Mutating a minibinder against chorismate mutase

The target was a chorismate mutase from Acidobacteriaceae, possibly a single domain of the full protein. The site was a mostly helical surface, where alanines, leucines and tyrosines lay among charged side chains.

Target sequence: MATCILGEIGVAYAQNAVERFQPLVETTAHRLMIGEQVALAKWDSGKAVEDAPREAHVIQGAVKDGVAKGLDEASVSIFFNAQIEANKLVQYALLADWHRAGKAPEHAPVDLVKNIRPQLDEVQKSLIAELVNTVEIRKSKTCYADIAKAVGKYLSTHAQGSGPITAATLDRALAGACMP

Starting minibinder, 71 residues: QLSIEEQLKQMEEQLEEAKKYVDKYIDDEAFNVLFRHFKHLVEQFKKNDEEIKEKQLQSFKELFLKIFFSR

Co-folded model of the target and the binder:
């Protein structure tokens, strides 16, 4: 015999915001991990980490894709700007380590266009999907605290990726997620 | 022990002091990216619980030292 009590328990079982943010945090960590391959390419070529025209192009593409999925243009722009800034911090931290060591890790040549860009494009699609899935909790007045807790949970249950994927770089990447 | 506001003020002073040496020892670009992160952190501090602020500031300090100072 079903009871009203079971109905309330079923509703209370719905994911809380910290749990619902886990896929967004995981996908963000994946994008930061791609940053190691980018850093290896920059180590080999000697090119600067920051590339304002390329960054603007990436943001414009993300905005186009996000708006097509019903996301607010300004929030997508702010979100991907934060993702790019955090990815640059990962690269600087790795390059600093390698300069101090006098070498980068052994690696095959990394081609930004052939190897990296397709990975970034795929992660962009995943991030946009998670932005759609989290619209309501990103509007909550507890959003900043919820994301901070989600980052902490992610780090407690995952080995950190290459080098500097830390609370600081995840915090930076997700700084544009909340819509106050 | 210093309050979060005092710690933020100390970190701001350390960043301004480090800026004097950017062209000499530190990649100008990397400093600018990190400084933008600090500005965002300060804005988030207006909205976060005290415990979260403390952890975020500590993580930022660690990242700053990792990029600009070898230990």
């Amino acid at each position: 015999m079903a009871t009203c009590i079971l109905g309330e328990i079923g509703v209370a079982y719905a994911q809380n915001a910290v749990e619902r943010f886990q896929p967004l945090v995981e996908t963000t960590a994946h994008r930061l991990m791609i940053g190691e391959q980018v850093a290896l390419a920059k180590w080999d070529s000697g090119k600067a980490v920051e590339d304002a025209p390329r960054e603007a192009h990436v943001i414009q593409g993300a905005v186009k894709d996000g708006v097509a999925k019903g996301l607010d243009e300004a929030s997508v722009s702010i979100f991907f700007n934060a993702q790019i800034e955090a990815n640059k911090l990962v690269q600087y931290a790795l390059l600093a380590d390698w300069h101090r060591a006098g070498k980068a890790p052994e690696h095959a040549p990394v081609d930004l266009v052939k190897n990296i860009r397709p990975q970034l494009d795929e992660v962009q699609k995943s991030l946009i999907a998670e932005l759609v899935n989290t619209v309501e909790i990103r509007k909550s007045k507890t959003c900043y605290a919820d994301i901070a807790k989600a980052v902490g949970k992610y780090l407690s249950t995952h080995a950190q990726g290459s080098g500097p994927i830390t609370a600081a770089t995840l915090d930076r990447a997700l700084a544009g997620a909340c819509m106050p | 022990q210093l309050s979060i506001e005092e710690q933020l003020k100390q970190m701001e002073e350390q960043l301004e002091e480090a800026k004097k040496y950017v062209d000499k020892y530190i990649d100008d670009e990397a400093f600018n990216v990190l400084f933008r992160h600090f500005k965002h952190l300060v804005e988030q501090f207006k909205k976060n619980d005290e415990e979260i602020k403390e952890k975020q500031l500590q993580s930022f300090k660690e990242l700053f030292l990792k990029i600009f100072f070898s230990r």

All structures and binding outcomes described here were predicted by computer, and none was measured in a laboratory.

The binder initially used its second and third helices. Its V33, L34, H37 and L63 gathered around target L89, while its Q44 and K47 rested on target Y144. Binder R36 formed salt bridges with target E50 and E85, and binder K66 with target D97. Each new design was made from, and compared with, the working design, meaning the best one so far.

L34W/K66N was expected to be a much weaker binder and was dropped. Binder L34 had touched target L89, and binder K66 had reached target A93, D97 and R100. The mutant could not be placed reliably on the target. Tryptophan may have crowded the interface, and asparagine could not supply a salt bridge, but the two effects were not separated.

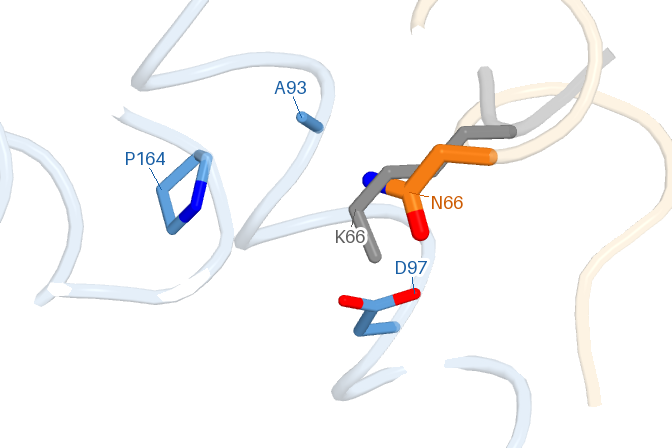
Binder K66N beside target A93, D97 and P164, with the old side chain gray, the new one orange and target residues blue. These views use one predicted model apiece and draw its polar contacts as dashes; the text follows the consensus of the predictions, so the two can differ.

E29Q/Q44R/S59R was expected to be a much stronger binder and became the working design. Glutamine at 29 gave up hydrogen bonds but removed a negative charge beside target E50. Arginine at 44 kept target Y144 and extended to A175. Arginine at 59 lay on target A167 and A168, as serine had, and added a salt bridge to D171, which binder H37 and Q56 now also touched. Better charge matching was a plausible cause, though no mutation could be credited alone.

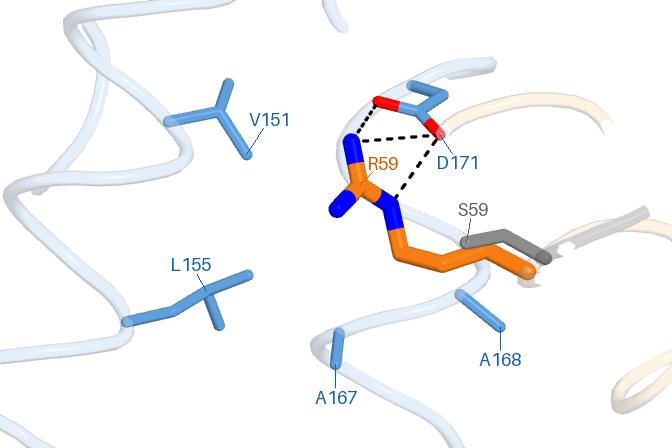
Binder S59R with target A167, A168 and D171.

With H40D/N48H, predicted binding was about the same, so neither mutation was kept. Aspartate at 40 turned a glancing contact with target R172 into a salt bridge, and histidine at 48 settled against target Y144. These gains may have been offset as binder V33 lost target E85 and binder H37 lost target D171.

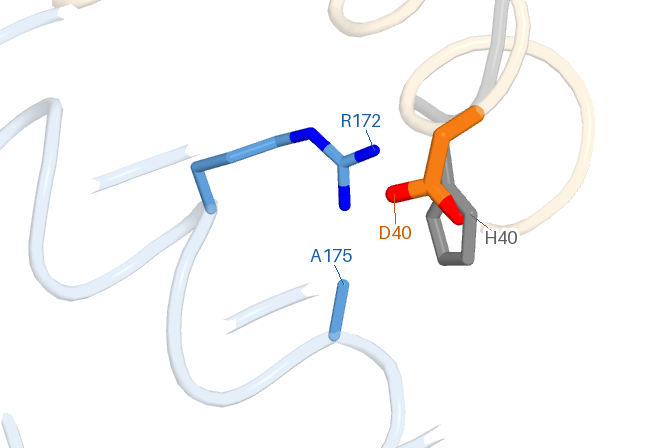
Binder H40D near target R172 and A175.

H40L/R44V was expected to bind about as well as the working design, which stayed in place. Leucine at 40 lay against target R172 and A175, while the shorter valine at 44 held target Y144 but no longer reached A175. Arginine at 44 therefore seemed dispensable, at least with leucine at 40.

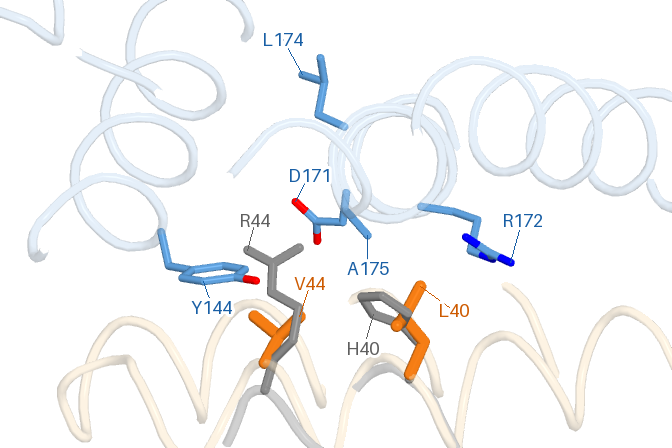
Binder R44V and H40L with target Y144, R172 and A175.

D27Q/K66R/I67T gave what was expected to be a much weaker binder and was discarded. No dependable binding position emerged. Binder D27 had only grazed target Y92, whereas binder I67 had rested on target Y92 and A93, a hydrophobic contact that threonine might serve poorly. Arginine at 66 preserved the charge that had paired with target D97, though perhaps not the fit.

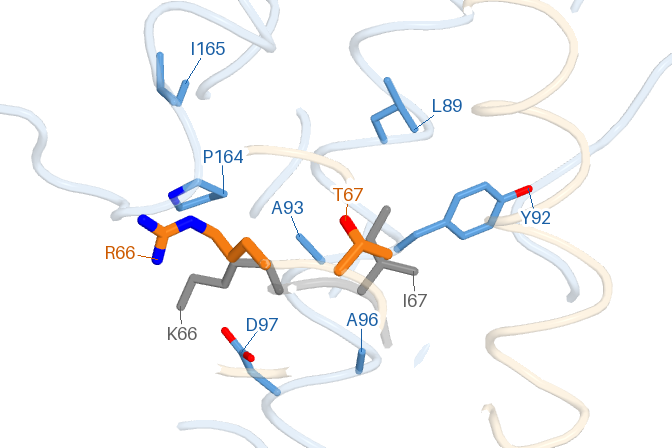
Binder K66R and I67T with target Y92, A93, D97 and I165.

R44K/L63F was expected to be a weaker binder and was not kept. Lysine at 44 retained target Y144 and A175. Phenylalanine at 63 added target A93, I165 and T169 to leucine's contacts with L89 and A168, but binder V33, H37 and K66 each lost an interaction. The larger ring may have gained its contacts at its neighbors' expense.

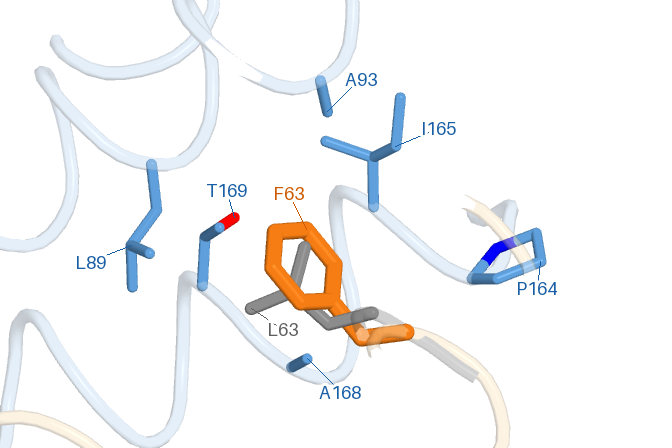
Binder L63F among target L89, A93, I165, A168 and T169.

For Q29Y/R59H, the expectation was a much weaker binder, and the working design stood. The binder shifted on the target, and neither new side chain found a stable partner. Position 29 left target E50, and position 59 left target A167, A168 and D171. Histidine, shorter than arginine and mostly uncharged, probably could not replace the salt bridge, although the tyrosine may also have contributed.

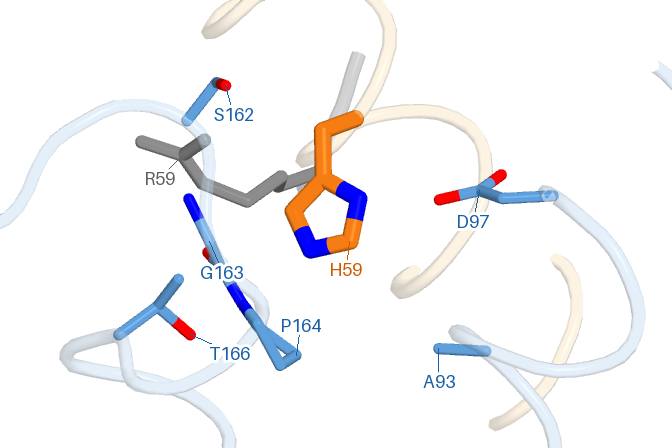
Binder R59H, with the old binder laid onto the new pose, near target D97, G163, P164 and T166.

Q29R/L34F/L63P was expected to be a much weaker binder and was set aside. Both binder leucines had touched target L89, and binder Q29 had touched target E50, but the mutant's placement was too uncertain to read new contacts. Proline lacks the backbone hydrogen that a helix needs, so disruption of the third helix was one likely cause.

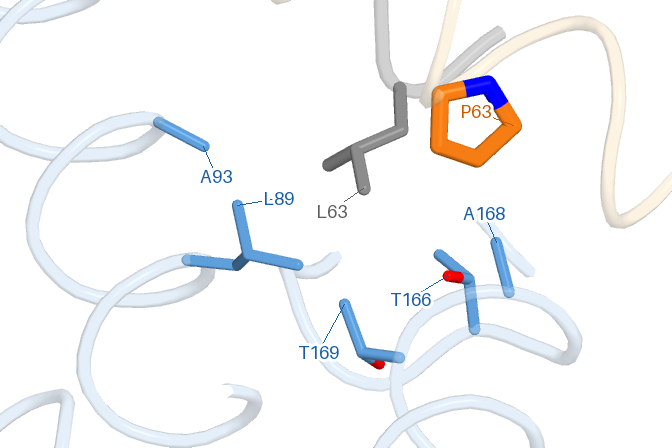
Binder L63P with target L89, A93, A168 and T169.

V22M/V33T was expected to be a stronger binder, and both mutations entered the working design. Binder position 22, in a loop, had no lasting target contact before or after. Threonine at 33 kept valine's contacts with target L89 and Y92 but not those with E85 and K88. Elsewhere, binder R44 gained a hydrogen bond to the backbone of target A175, and binder S70 gained one to target D97, while binder K66 and I67 lost contacts. A small polar group may have suited this charged edge, but an indirect effect of methionine was also possible.

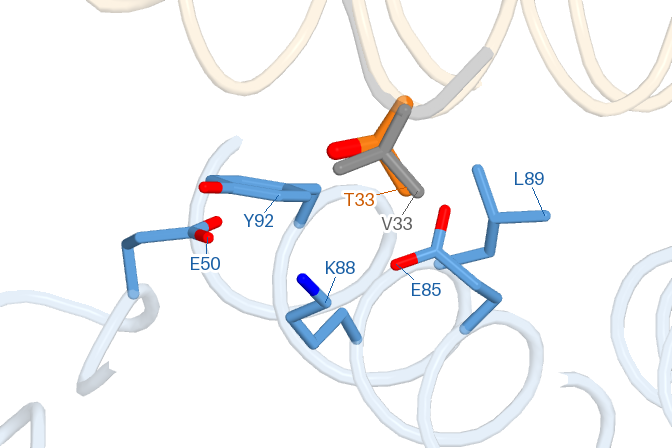
Binder V33T with target E85, K88, L89 and Y92.

A30E/N48D/K66M was expected to be a much weaker binder and went no further. The complex could not be modelled with confidence. Binder A30 had sat against target Y92, binder N48 had brushed target Y144 and A145, and binder K66 had leaned on target I165. Glutamate may have been too large and polar for the alanine's place, and all three mutations made the binder more negative against a site with several acidic residues.

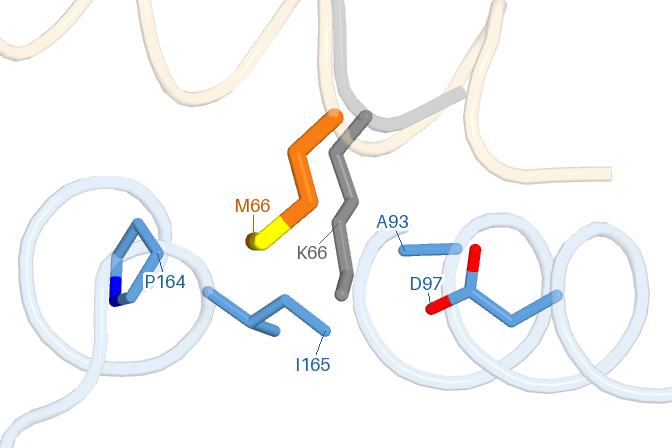
Binder K66M, with the variant laid onto the earlier design's pose, near target A93, D97, P164 and I165.

From H37A/F60Y, a much weaker binder was expected, and the pair was rejected. Alanine at 37 kept target R172 but lost histidine's contacts with L89 and D171. Tyrosine at 60 reached target A168, D171 and R172 and hydrogen bonded to the R172 backbone, where phenylalanine had made no consistent contact. These additions apparently failed to make up for the histidine, or were themselves unfavorable.

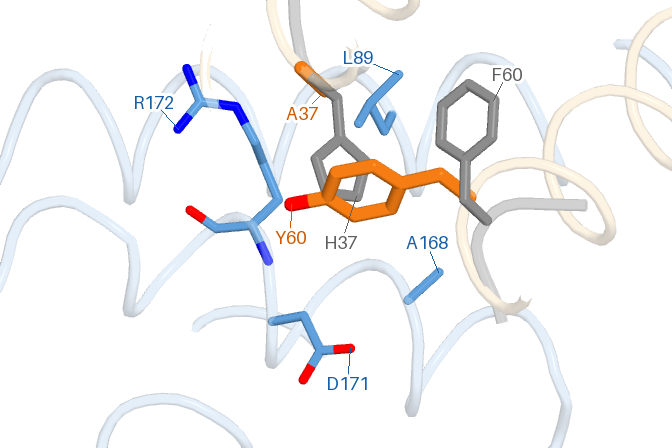
Binder H37A and F60Y with target L89, A168, D171 and R172.

R44M/Q56L/R59P was expected to be a much weaker binder and was abandoned. Methionine at 44 kept target Y144 but lost A175, and leucine at 56 put a nonpolar group against target D171. Proline at 59 still touched target A167 and A168 but lost the salt bridge. The target's aspartate was probably left poorly partnered, and proline may also have strained the helix.

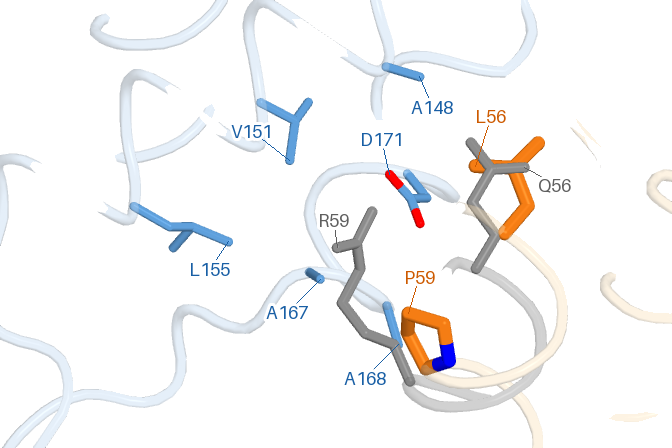
Binder R59P and Q56L with target A167, A168 and D171.

K47R/R59Y/F68G, expected to be a much weaker binder, was not carried forward. Arginine at 47 stayed on target Y144, while glycine at 68 lost a backbone hydrogen bond to target R100. Tyrosine at 59 covered target P164, A167 and A168 without pairing with D171. Extra packing seemed a poor substitute for charge, although glycine could also have loosened the helix.

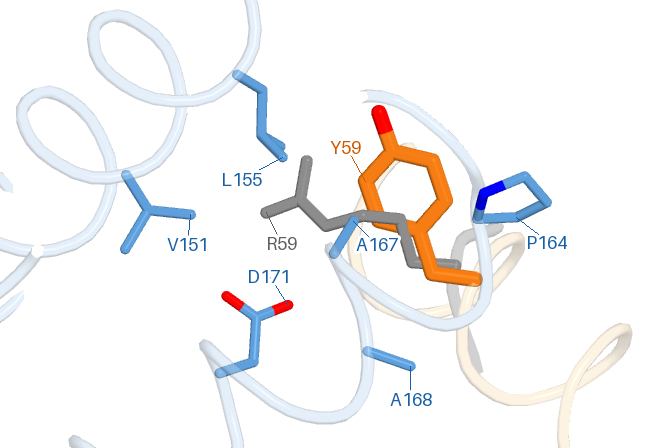
Binder R59Y with target P164, A167, A168 and D171.

R44I/F68W left expected binding essentially unchanged and was not adopted. Isoleucine at 44 held target Y144 but lost A175, and tryptophan at 68 lost the backbone hydrogen bond to target R100. Binder N48 gained contacts with target Y144 and A145, perhaps in compensation. Again, a branched hydrophobic residue appeared tolerable at 44.

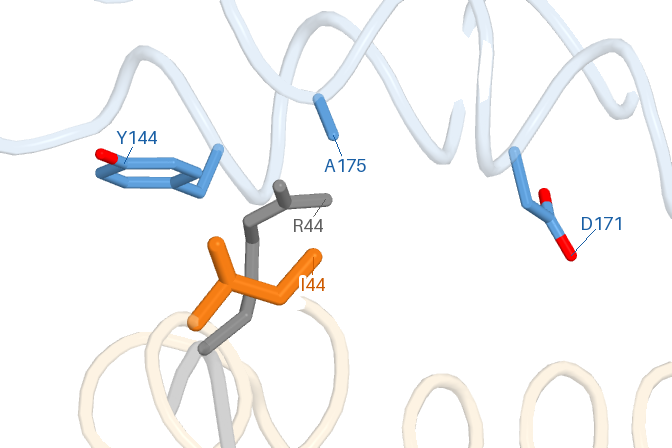
Binder R44I with target Y144, D171 and A175.

F60Y/F69V/R71Q was expected to be a much weaker binder, so the working design remained. Binder positions 60 and 71 had no persistent target contact in either design, and 69 only skimmed target R100. Hydrogen bonds were both gained and lost elsewhere, and the contacts did not explain so large a decline.

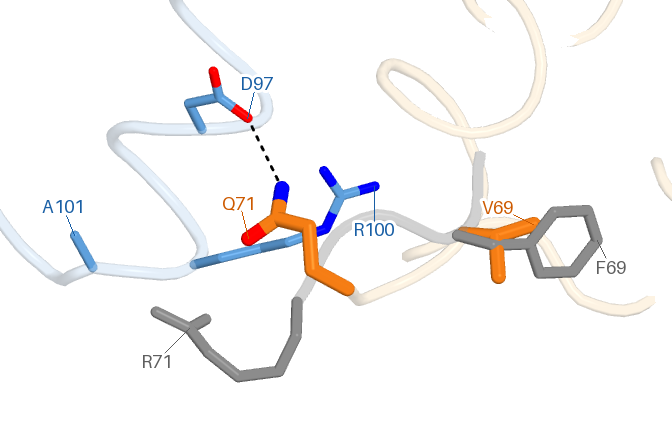
Binder F69V and R71Q near target D97, R100 and A101.

R59I/E62D/R71A was expected to be a much weaker binder and was dropped. Isoleucine at 59 kept target A167 and A168 but lost the salt bridge to D171. Binder position 62 lost a faint contact with target P164, and 71 remained unengaged. Binder R44 now paired with target D171, but binder H37 and Q56 withdrew from it, suggesting that a salt bridge from another position did not restore the same arrangement.

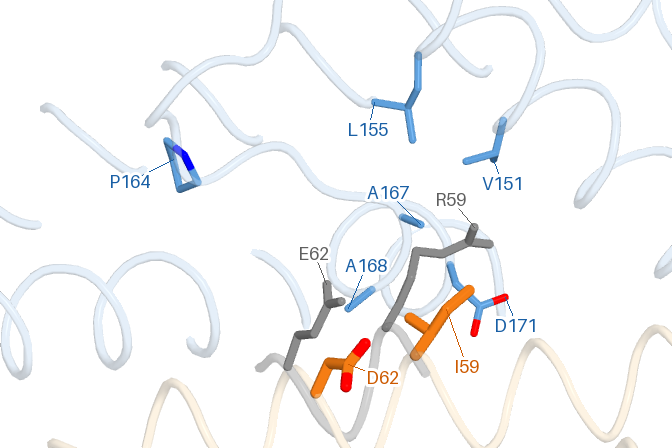
Binder R59I and E62D with target P164, A167, A168 and D171.

The best design overall carried V22M/E29Q/V33T/Q44R/S59R and was expected to be a much stronger binder than the starting design. Its interface was predicted with confidence.

Final sequence: QLSIEEQLKQMEEQLEEAKKYMDKYIDDQAFNTLFRHFKHLVERFKKNDEEIKEKQLQRFKELFLKIFFSR

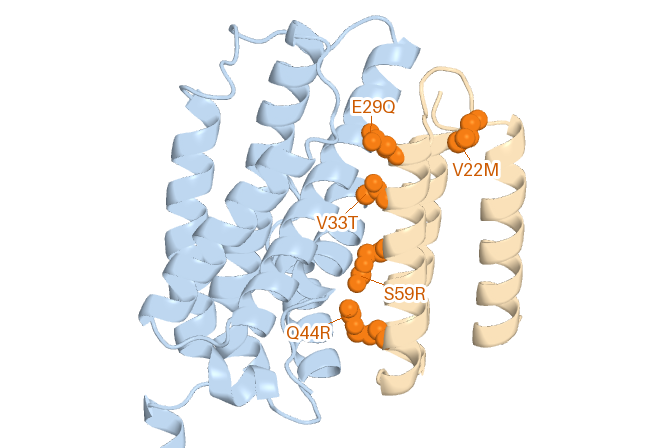
The whole final complex, with the target pale blue, the binder pale orange and the side chains that differ from the start as orange spheres.

The predictions favored a binder that covered the target's hydrophobic patch at L89, Y92, A93 and A168 with small or aliphatic side chains, here binder A30, T33, L34, L63 and I67. Beside that patch, they favored arginine at binder 59, lying across target A167 and A168 and pairing with D171, with polar support from binder H37 and Q56. Every design that replaced this arginine fared much worse, although each carried other mutations. The same held for binder K66 and F60. Neutral glutamine at binder 29 appeared to suit target E50, and binder R36 supplied a positive partner for target E85. Binder positions 40 and 44 were more permissive, with arginine, valine or isoleucine at 44 all able to rest on target Y144.

The predictions argued against prolines in the third helix, larger aromatic rings at binder 34 or 63, and loss of the polar contacts around target D171. Because mutations always came in groups, these preferences remained inferences, and added contacts alone were no guarantee of stronger predicted binding.